Side-chain swaps in a minibinder against a bacterial isoprenyl transferase

The target is a bacterial isoprenyl transferase: MSKNLAFGLIADGNRRWAKAEGLPVAQGHKTGFAVVKDVVLPTLYDHSDWSTLVVYGFSTENWKRSPKEVADLMKLYLQMAEEWPADIRAKDIKFIHAGRKDRLPAKLLKKLSDLQEETKSNKKFTLVLCLDYGSQDEISRAVEQGGSAFEKHLEVPPLDLILRTGGEQRLSNFCLWQAAYAELNFHDKKLPALTHSDMETILSEFTQRQRRKGK

The starting binder is: HSDAKEVQRKLLRKYVDRGRRRARRMDSPESIERFLKFLLELQKEAFDELGAAADDDDDDDDDDGLDINEFWKTLSAAFKEIAKDLIDRIRASS

Co-folded model of the target and the binder:
């Protein structure tokens, strides 16, 4: 039977990849979105042991970027919210927006909320998009809702493997509570350069490491 | 090799002890949020300090004594246990 594993992605390297390619930063982000859609998500979706992908899309600290870059990112997320739902619905994917619901553009929030509601009963796979997200903010909101029962109010599930692309060895306030037992994979490739073969290798190495630990 | 494992063990002890000491000073439901956020900050500090130690041990790649995954899992499990114990104590006193 499937193991219902949860994969976390800290999608880093879009800006540096664009600069190295001589492209606008917005193009780096757009290419990174495409890699998540066409490489990361399909590889996990097609693998029976993996049932969840959690993507770190926009942190509570990312508002400090230039207003132009923030606007470009919000435009890309709105485009994603217009274009991705057809596949999400057709593939029986449950969608969850994790993060603050009070600062993103209202049109984007509405589309994310509608997609989450439309897909809440879907069971084949879960896609969690962390937008305006940070672990400390999530904990604060969860404790405000449930006090000592805060864990019931976390939006992100426990994670089994976290991949960070882009070469940095940090977790950057991503799902710190849920990552307590996760294996950490810090990968040198920048997100836009990540391939299906890279993903298969990452998953195979994770499986081999779990067998050595008796799992 | 043995020096790398000793560094890792000292760092684990340092940060777990800091978590335990702070938990002893917490005594009310209002402390839960502050304590959880404190633990998250300690996780970040510990991870960054382990990374700095790995860089200083040079040369070779004999960082085979440093196991980032074992460190993270051990620290995080200890912090979850500390938080669980604090929450249970606060519940019992209310």
């Amino acid at each position: 039977m499937s193991k219902n594993l949860a994969f976390g992605l800290i999608a880093d390297g879009n800006r540096r990849w664009a600069k190295a390619e001589g492209l606008p930063v917005a193009q780096g982000h757009k290419t990174g979105f495409a890699v998540v859609k066409d490489v990361v998500l399909p590889t996990l979706y097609d693998h029976s042991d993996w049932s969840t992908l959690v993507v770190y899309g926009f942190s509570t600290e990312n508002w400090k970027r230039s207003p132009k870059e923030v606007a470009d990112l919000m435009k890309l997320y709105l485009q994603m919210a217009e274009e991705w739902p057809a596949d999400i619905r057709a593939k029986d994917i449950k969608f969850i927006h994790a993060g603050r619901k009070d600062r993103l553009p209202a049109k984007l929030l509405k589309k994310l909320s509608d997609l989450q509601e439309e897909t809440k009963s879907n069971k084949k796979f879960t896609l969690v998009l962390c937008l305006d997200y940070g672990s400390q903010d999530e904990i604060s909101r969860a404790v405000e809702q449930g006090g000592s029962a805060f864990e019931k109010h976390l939006e992100v599930p426990p994670l089994d493997l976290i991949l960070r692309t882009g070469g940095e060895q940090r977790l950057s306030n991503f799902c710190l509570w849920q990552a307590a037992y996760a294996e950490l994979n810090f990968h040198d490739k920048k997100l836009p350069a990540l391939t299906h073969s890279d993903m298969e290798t990452i998953l195979s190495e994770f499986t081999q490491r779990q067998r050595r630990k008796g799992k | 090799h043995s020096d790398a494992k000793e560094v890792q063990r000292k760092l684990l002890r340092k940060y777990v002890d800091r978590g335990r000491r702070r938990a002893r000073r917490m005594d009310s439901p209002e402390s839960i949020e502050r304590f959880l956020k404190f633990l998250l900050e300690l996780q970040k500090e510990a991870f960054d300090e382990l990374g700095a130690a790995a860089d200083d041990d040079d040369d070779d790649d004999d960082d085979d004594g440093l196991d980032i995954n074992e460190f993270w899992k051990t620290l995080s499990a200890a912090f979850k246990e500390i938080a669980k114990d604090l929450i249970d104590r606060i519940r019992a006193s209310s």

Every structure here is modelled, and every effect on binding is a computer's judgment of the modelled interface, not a measurement.

Trial 1. We begin with Lys37Leu + Ala77Gly, and predicted binding is improved. In the binder's second helix, Lys37 lies against the target's Gln136 and hydrogen-bonds to Ser140. Leucine gives up that bond, keeps Gln136 and reaches Ile139, a natural partner for a nonpolar side chain. In the third helix, Ala77 rests on the target's Tyr181, whereas glycine only grazes Tyr181 and Ala180. The leucine is a plausible cause, but the swaps arrive together, so neither can take the credit. Both enter the parent sequence, the best design so far, against which each new trial is compared.

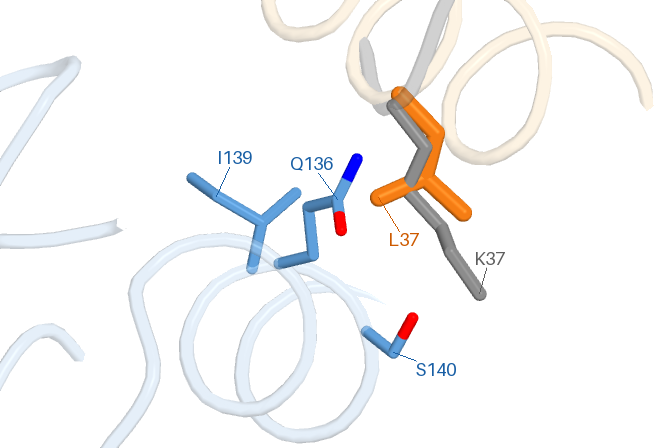
Lys37Leu beside the target's Gln136, Ile139 and Ser140, with the old side chain gray, the new one orange and target residues blue. These views use one predicted model apiece and draw its polar contacts as dashes; the text follows the consensus of the predictions, so the two can differ.

Trial 2. With Leu50Val + Ala83Gly, predicted binding is weaker. Position 50, in the second helix, has no lasting contact with the target as either residue. Ala83, in the third, touches the target's Trp177, and glycine loses that contact, although the binder's Ser76 gains a hydrogen bond to the backbone of the target's Ala180. Both new residues also favor a helix less than the old ones. Either swap could be responsible, and we keep neither.

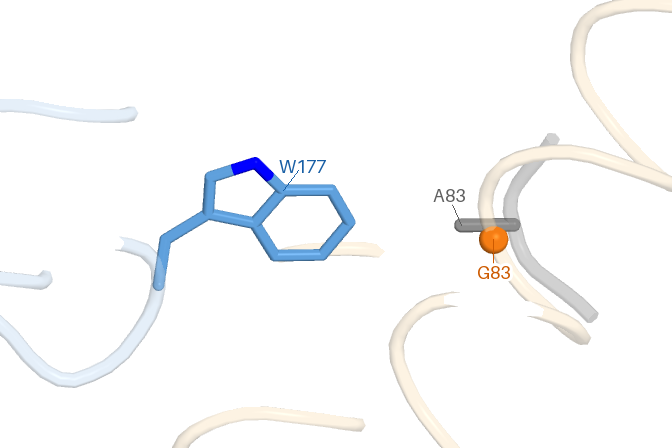
Ala83Gly, shown with the target's Trp177.

Trial 3. Leu37His leaves predicted binding essentially unchanged. Like leucine, histidine sits against the target's Gln136 and Ile139, and it adds hydrogen bonds to Ser140 and the Gln136 backbone. Why no gain? Polar groups must shed water to form such bonds, and that cost may cancel the benefit. Leucine stays.

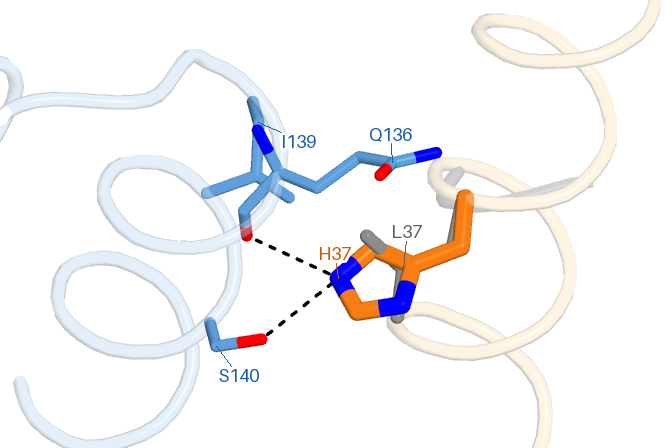
Leu37His with Gln136, Ile139 and Ser140 of the target.

Trial 4. For Arg91Gln, predicted binding is about the same. Near the end of the binder's third helix, arginine hydrogen-bonds to both the side chain and the backbone of Ser148, in a target loop. Glutamine loses the backbone bond but keeps the other and rests against the serine. A neutral polar residue seems to be enough here, though the parent sequence retains its arginine.

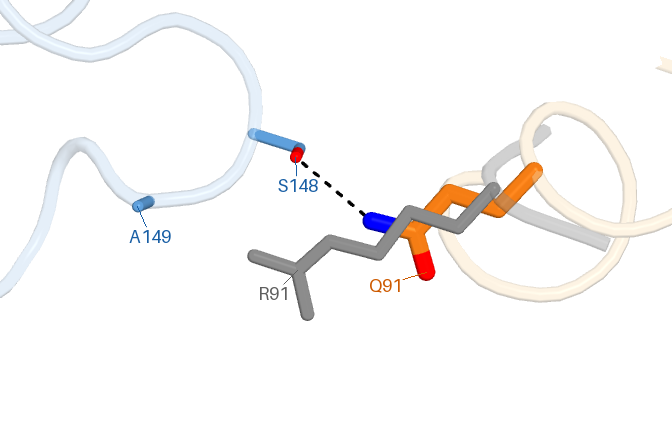
Arg91Gln next to the target's Ser148 and Ala149.

Trial 5. Next is Lys80Val, and predicted binding holds roughly level. From the third helix, lysine stretches along the target's Trp177 and Ala180 and hydrogen-bonds to the Trp177 backbone. Valine keeps only the nonpolar contact with Trp177. Apparently the lysine's charged tip adds little, and the swap is not carried forward.

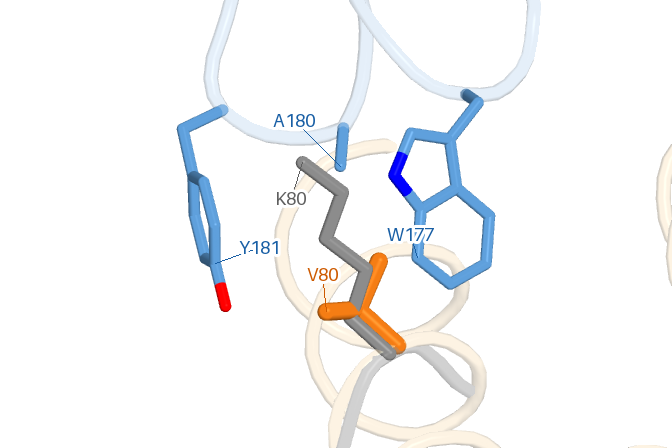
Lys80Val among the target's Trp177, Ala180 and Tyr181.

Trial 6. Glu81Asp makes no real difference to predicted binding. This third-helix glutamate only brushes the target's Tyr181, and aspartate, one carbon shorter, has no persistent contact. The charge is the same and there is little to lose, so we leave the glutamate in place.

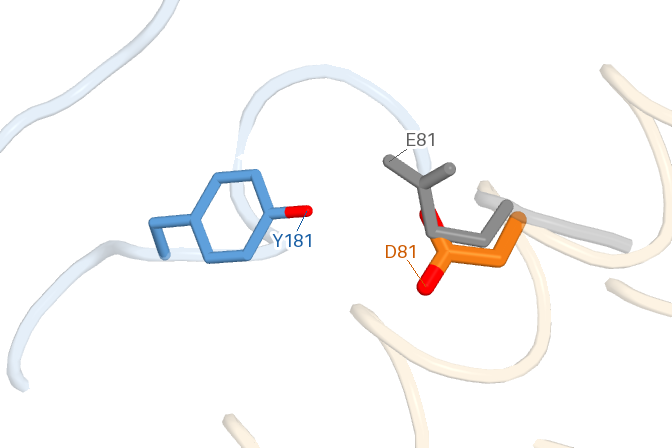
Glu81Asp and the target's Tyr181.

Trial 7. When we make Phe47Leu, predicted binding is stronger. In the second helix, phenylalanine lies against the target's Arg170 and the strand residues Leu184 and Phe186. Leucine keeps Arg170 but trades the strand for Leu171, in the same loop as the arginine. One turn away, the binder's Gln43 gains a hydrogen bond to the backbone of the target's Leu176. The smaller, still nonpolar side chain may let the helix settle more comfortably against the loop. Leu47 joins the parent sequence.

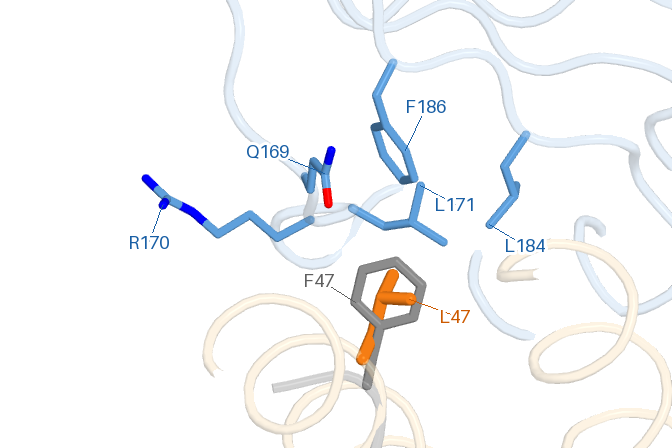
Phe47Leu with the target's Gln169, Arg170, Leu171, Leu184 and Phe186.

Trial 8. With Leu36Ser, predicted binding is sharply reduced. Leu36, in the second helix, nestles among the target's Ile139, Phe150 and Trp177, a thoroughly hydrophobic group. Serine reaches only Ile139, and the binder's Gln43 loses its bond to the target's Leu176. A small polar side chain probably leaves this patch unfilled. We keep the leucine.

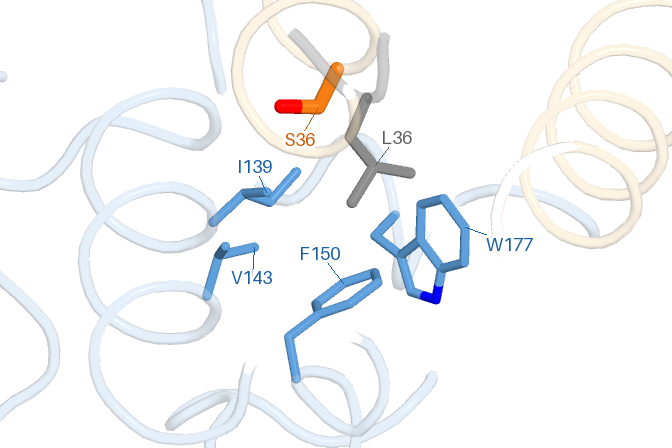
Leu36Ser facing the target's Ile139, Val143, Phe150 and Trp177.

Trial 9. The pair Ile32Leu + Lys73Gln leaves predicted binding much as it was. At position 32, in the second helix, either isomer touches the target's Ser148. In the third helix, Lys73 lies on the target's Tyr181 and forms a salt bridge with Glu183, but it is also near the like-charged Lys213. Glutamine keeps Tyr181, drops both charge interactions and hydrogen-bonds to the Ala182 backbone. The losses and gains may balance, and neither swap is retained.

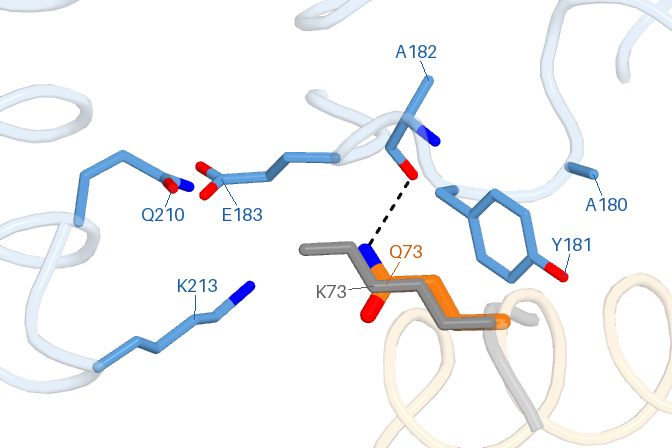
Lys73Gln near the target's Tyr181, Ala182, Glu183 and Lys213.

Trial 10. After Ser76Ile, predicted binding is far weaker. Both side chains touch the target's Ala180 from the third helix, so the contacts alone do not explain the drop. One possibility is that the helix passes so close to the target here that a bulky, branched residue cannot fit comfortably. Serine remains.

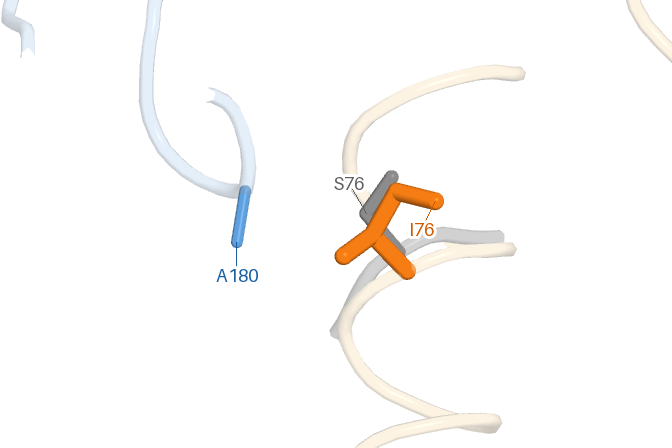
Ser76Ile against the target's Ala180.

Trial 11. Leu37Met reduces predicted binding. Methionine meets the same target residues as leucine, Gln136 and Ile139, and the differences appear further along the binder's helix: Leu40 loses the target's Ser135, and Gln43 loses its bond to Leu176. Since histidine is tolerated here and methionine is not, shape may matter more than hydrophobicity, with the long, flexible chain seating the helix differently. The parent sequence keeps Leu37.

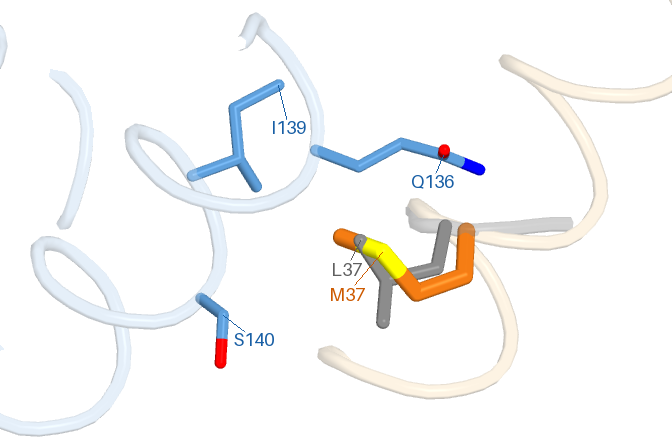
Leu37Met alongside the target's Gln136, Ile139 and Ser140.

Trial 12. For Lys73Ser, predicted binding is effectively unchanged. Serine gives up the salt bridge to the target's Glu183, escapes the repulsion from Lys213 and makes only glancing contact with Ala180 and Tyr181. Taken with the glutamine in trial 9, this suggests that the lysine contributes little overall, perhaps because attraction and repulsion offset each other. The swap is set aside.

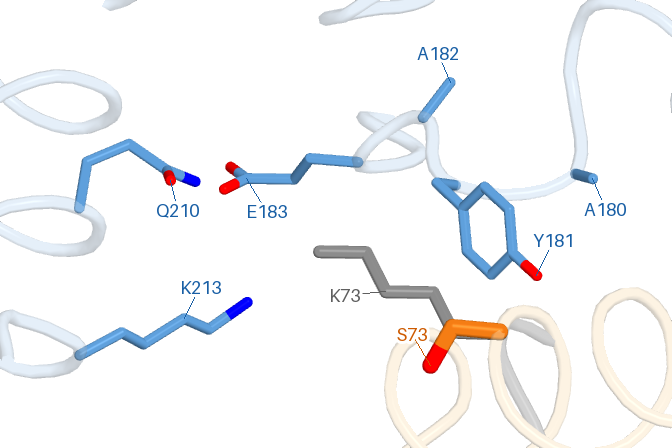
Lys73Ser, with the target's Ala180, Tyr181, Glu183 and Lys213 in view.

Trial 13. Now Leu40Asn, and predicted binding is greatly reduced. From the middle of the second helix, leucine spans the target's Ser135, Gln136, Ile139 and Leu176. Asparagine holds only Gln136 and Leu176. Its binder neighbors suffer too, with Leu37 losing the target's Ile139 and Gln43 its bond to Leu176. The amide is similar in size to leucine but polar, and it gains no hydrogen bond to the target, so it probably suits this site poorly. Leu40 stays.

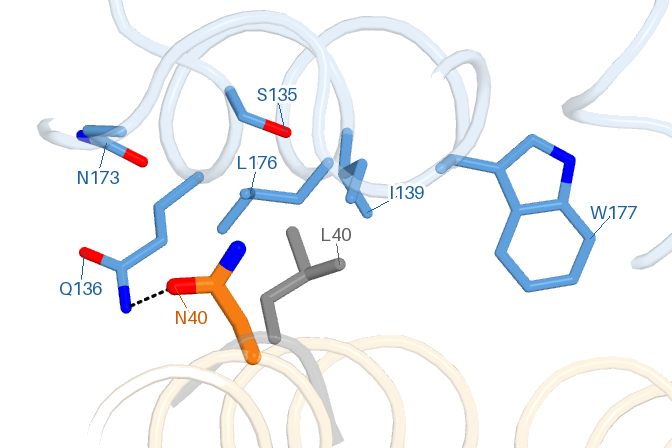
Leu40Asn surrounded by target residues including Ser135, Gln136, Ile139 and Leu176.

Trial 14. Lys44Glu reverses a charge, and predicted binding is improved. The second-helix lysine hydrogen-bonds to the target's Gln136 and leans on Leu176. Glutamate keeps Leu176, adds contact with Ser172 and hydrogen-bonds to the loop backbone at Ser172 and Asn173. A carboxylate can accept bonds from backbone NH groups, which lysine cannot, and that likely explains the gain. Nearby, the binder's Gln43 settles against the target's Leu176, while Glu41 loses a bond to Gln136. We carry Glu44 into the parent sequence.

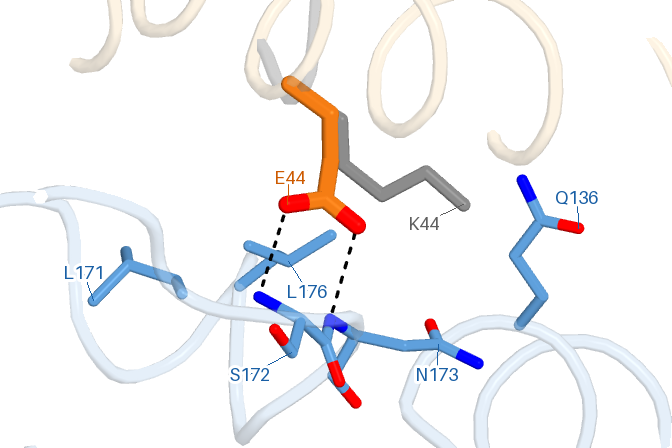
Lys44Glu with the target's Gln136, Ser172, Asn173 and Leu176.

Trial 15. With Leu36Ala, predicted binding is much weaker. Alanine loses the target's Ile139, Phe150 and Trp177 and only skims Leu176, and the binder's Leu40 also comes away from Ile139. Alanine is nonpolar and forms helices well, yet it fares badly, as serine does. The shared problem therefore seems to be the missing hydrophobic bulk, and the leucine is retained.

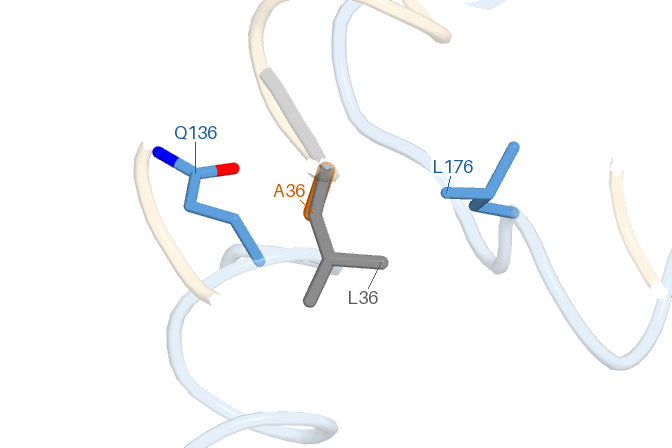
Leu36Ala near the target's Gln136 and Leu176, with the old binder superimposed on the new pose.

Trial 16. We return to Lys80Val, now in a parent sequence carrying Leu47 and Glu44, and predicted binding is again about the same. As before, valine keeps the target's Trp177 but loses Ala180 and the backbone hydrogen bond. The binder's Ala83 picks up contact with Trp177, while Gln43 no longer rests on the target's Leu176. The lysine's bond looks dispensable in both backgrounds, but valine offers no advantage and is not kept.

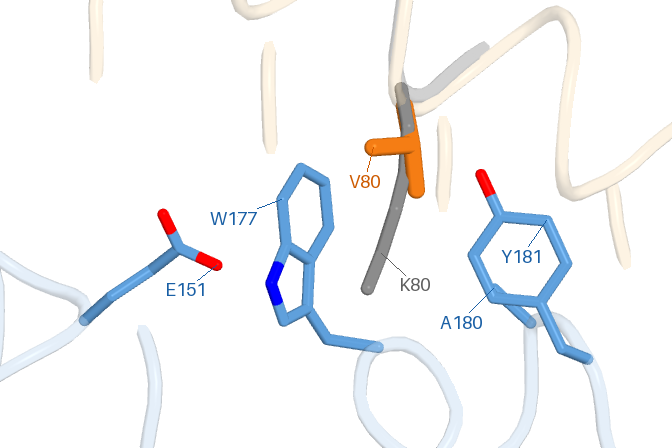
Lys80Val shown with the target's Glu151, Trp177, Ala180 and Tyr181.

Trial 17. Under Asp55Asn, predicted binding is practically unchanged. This position sits in the acidic loop between the binder's second and third helices, and neither residue engages the target consistently. Removing one charge away from the interface seems to matter little, and the aspartate stays.

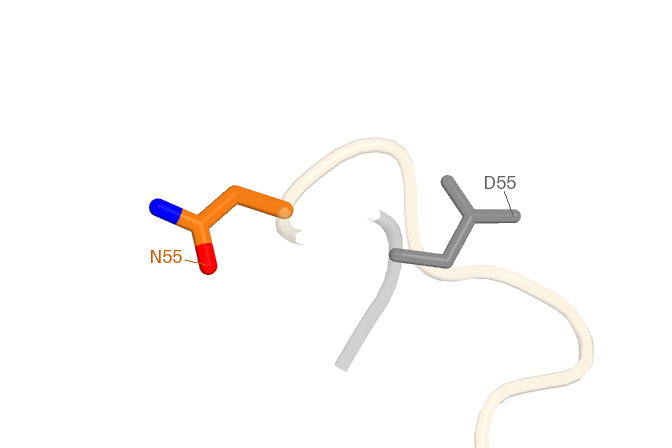
Asp55Asn, with no target residue near enough to be drawn.

Trial 18. For Ile32Trp + Glu33Ile, predicted binding is markedly weaker. Both sit early in the second helix. Ile32 touches the target's Ser148, and tryptophan spreads onto Val143 and Gly147 as well. Glu33 contacts the target's Val143 and hydrogen-bonds to Ser140, whereas isoleucine keeps only Val143. Further away, the binder's Ala83 gains the target's Trp177, but Gln43 loses its hold on Leu176 altogether. The big ring may displace the helix, or the lost bond may matter; this trial cannot separate the two. Neither swap is kept.

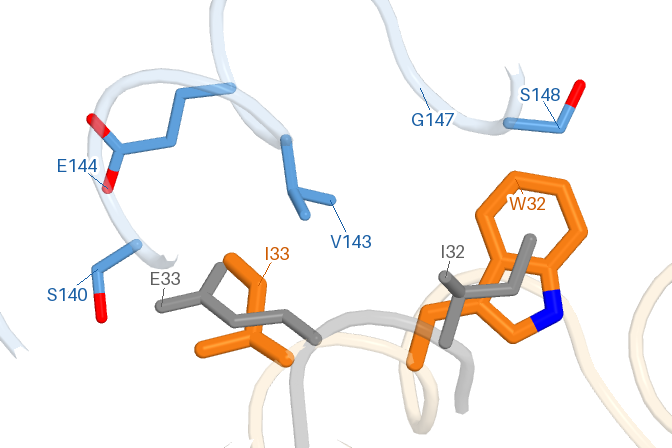
Ile32Trp + Glu33Ile beside the target's Ser140, Val143, Gly147 and Ser148.

The best design overall comes from trial 14 and carries Lys37Leu + Lys44Glu + Phe47Leu + Ala77Gly. Its predicted binding is far stronger than that of the starting binder, and its interface is modelled with confidence.

Here is its sequence: HSDAKEVQRKLLRKYVDRGRRRARRMDSPESIERFLLFLLELQEEALDELGAAADDDDDDDDDDGLDINEFWKTLSGAFKEIAKDLIDRIRASS

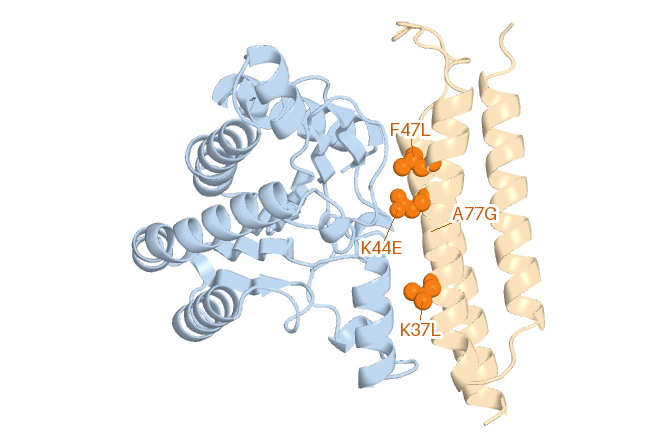
The final complex, with the target pale blue, the binder pale orange and the side chains that differ from the start as orange spheres.

So what does this target want? Above all, the predictions favor substantial nonpolar side chains along the binder's second helix. Leu36 covers the target's Ile139, Phe150 and Trp177, and Leu40 bridges Ile139 and Leu176. At binder position 37, leucine and histidine do about equally well, and at 47, leucine beside the target's Leu171 is preferred to phenylalanine. The favored polar contacts go to the target's loop backbone: Glu44 bonds to Ser172 and Asn173, and Gln43 to Leu176, although position 43 is never itself varied.

On the binder's third helix, the predictions favor a small serine at 76, opposite the target's Ala180. Trp72 lies against the target's Leu171, Ala179 and Leu184, and Asn69 bonds to the Leu184 backbone, but their importance is untested. Binder positions 73, 80 and 91 are forgiving despite their salt bridge or hydrogen bonds, and conservative swaps at 55 and 81 have little effect.

For stronger predicted binding, avoid shrinking Leu36 or putting a polar amide at 40, and avoid isoleucine at 76 and methionine at 37. The pairs Ile32Trp + Glu33Ile and Leu50Val + Ala83Gly are also disfavored, though we cannot say which member of each is to blame.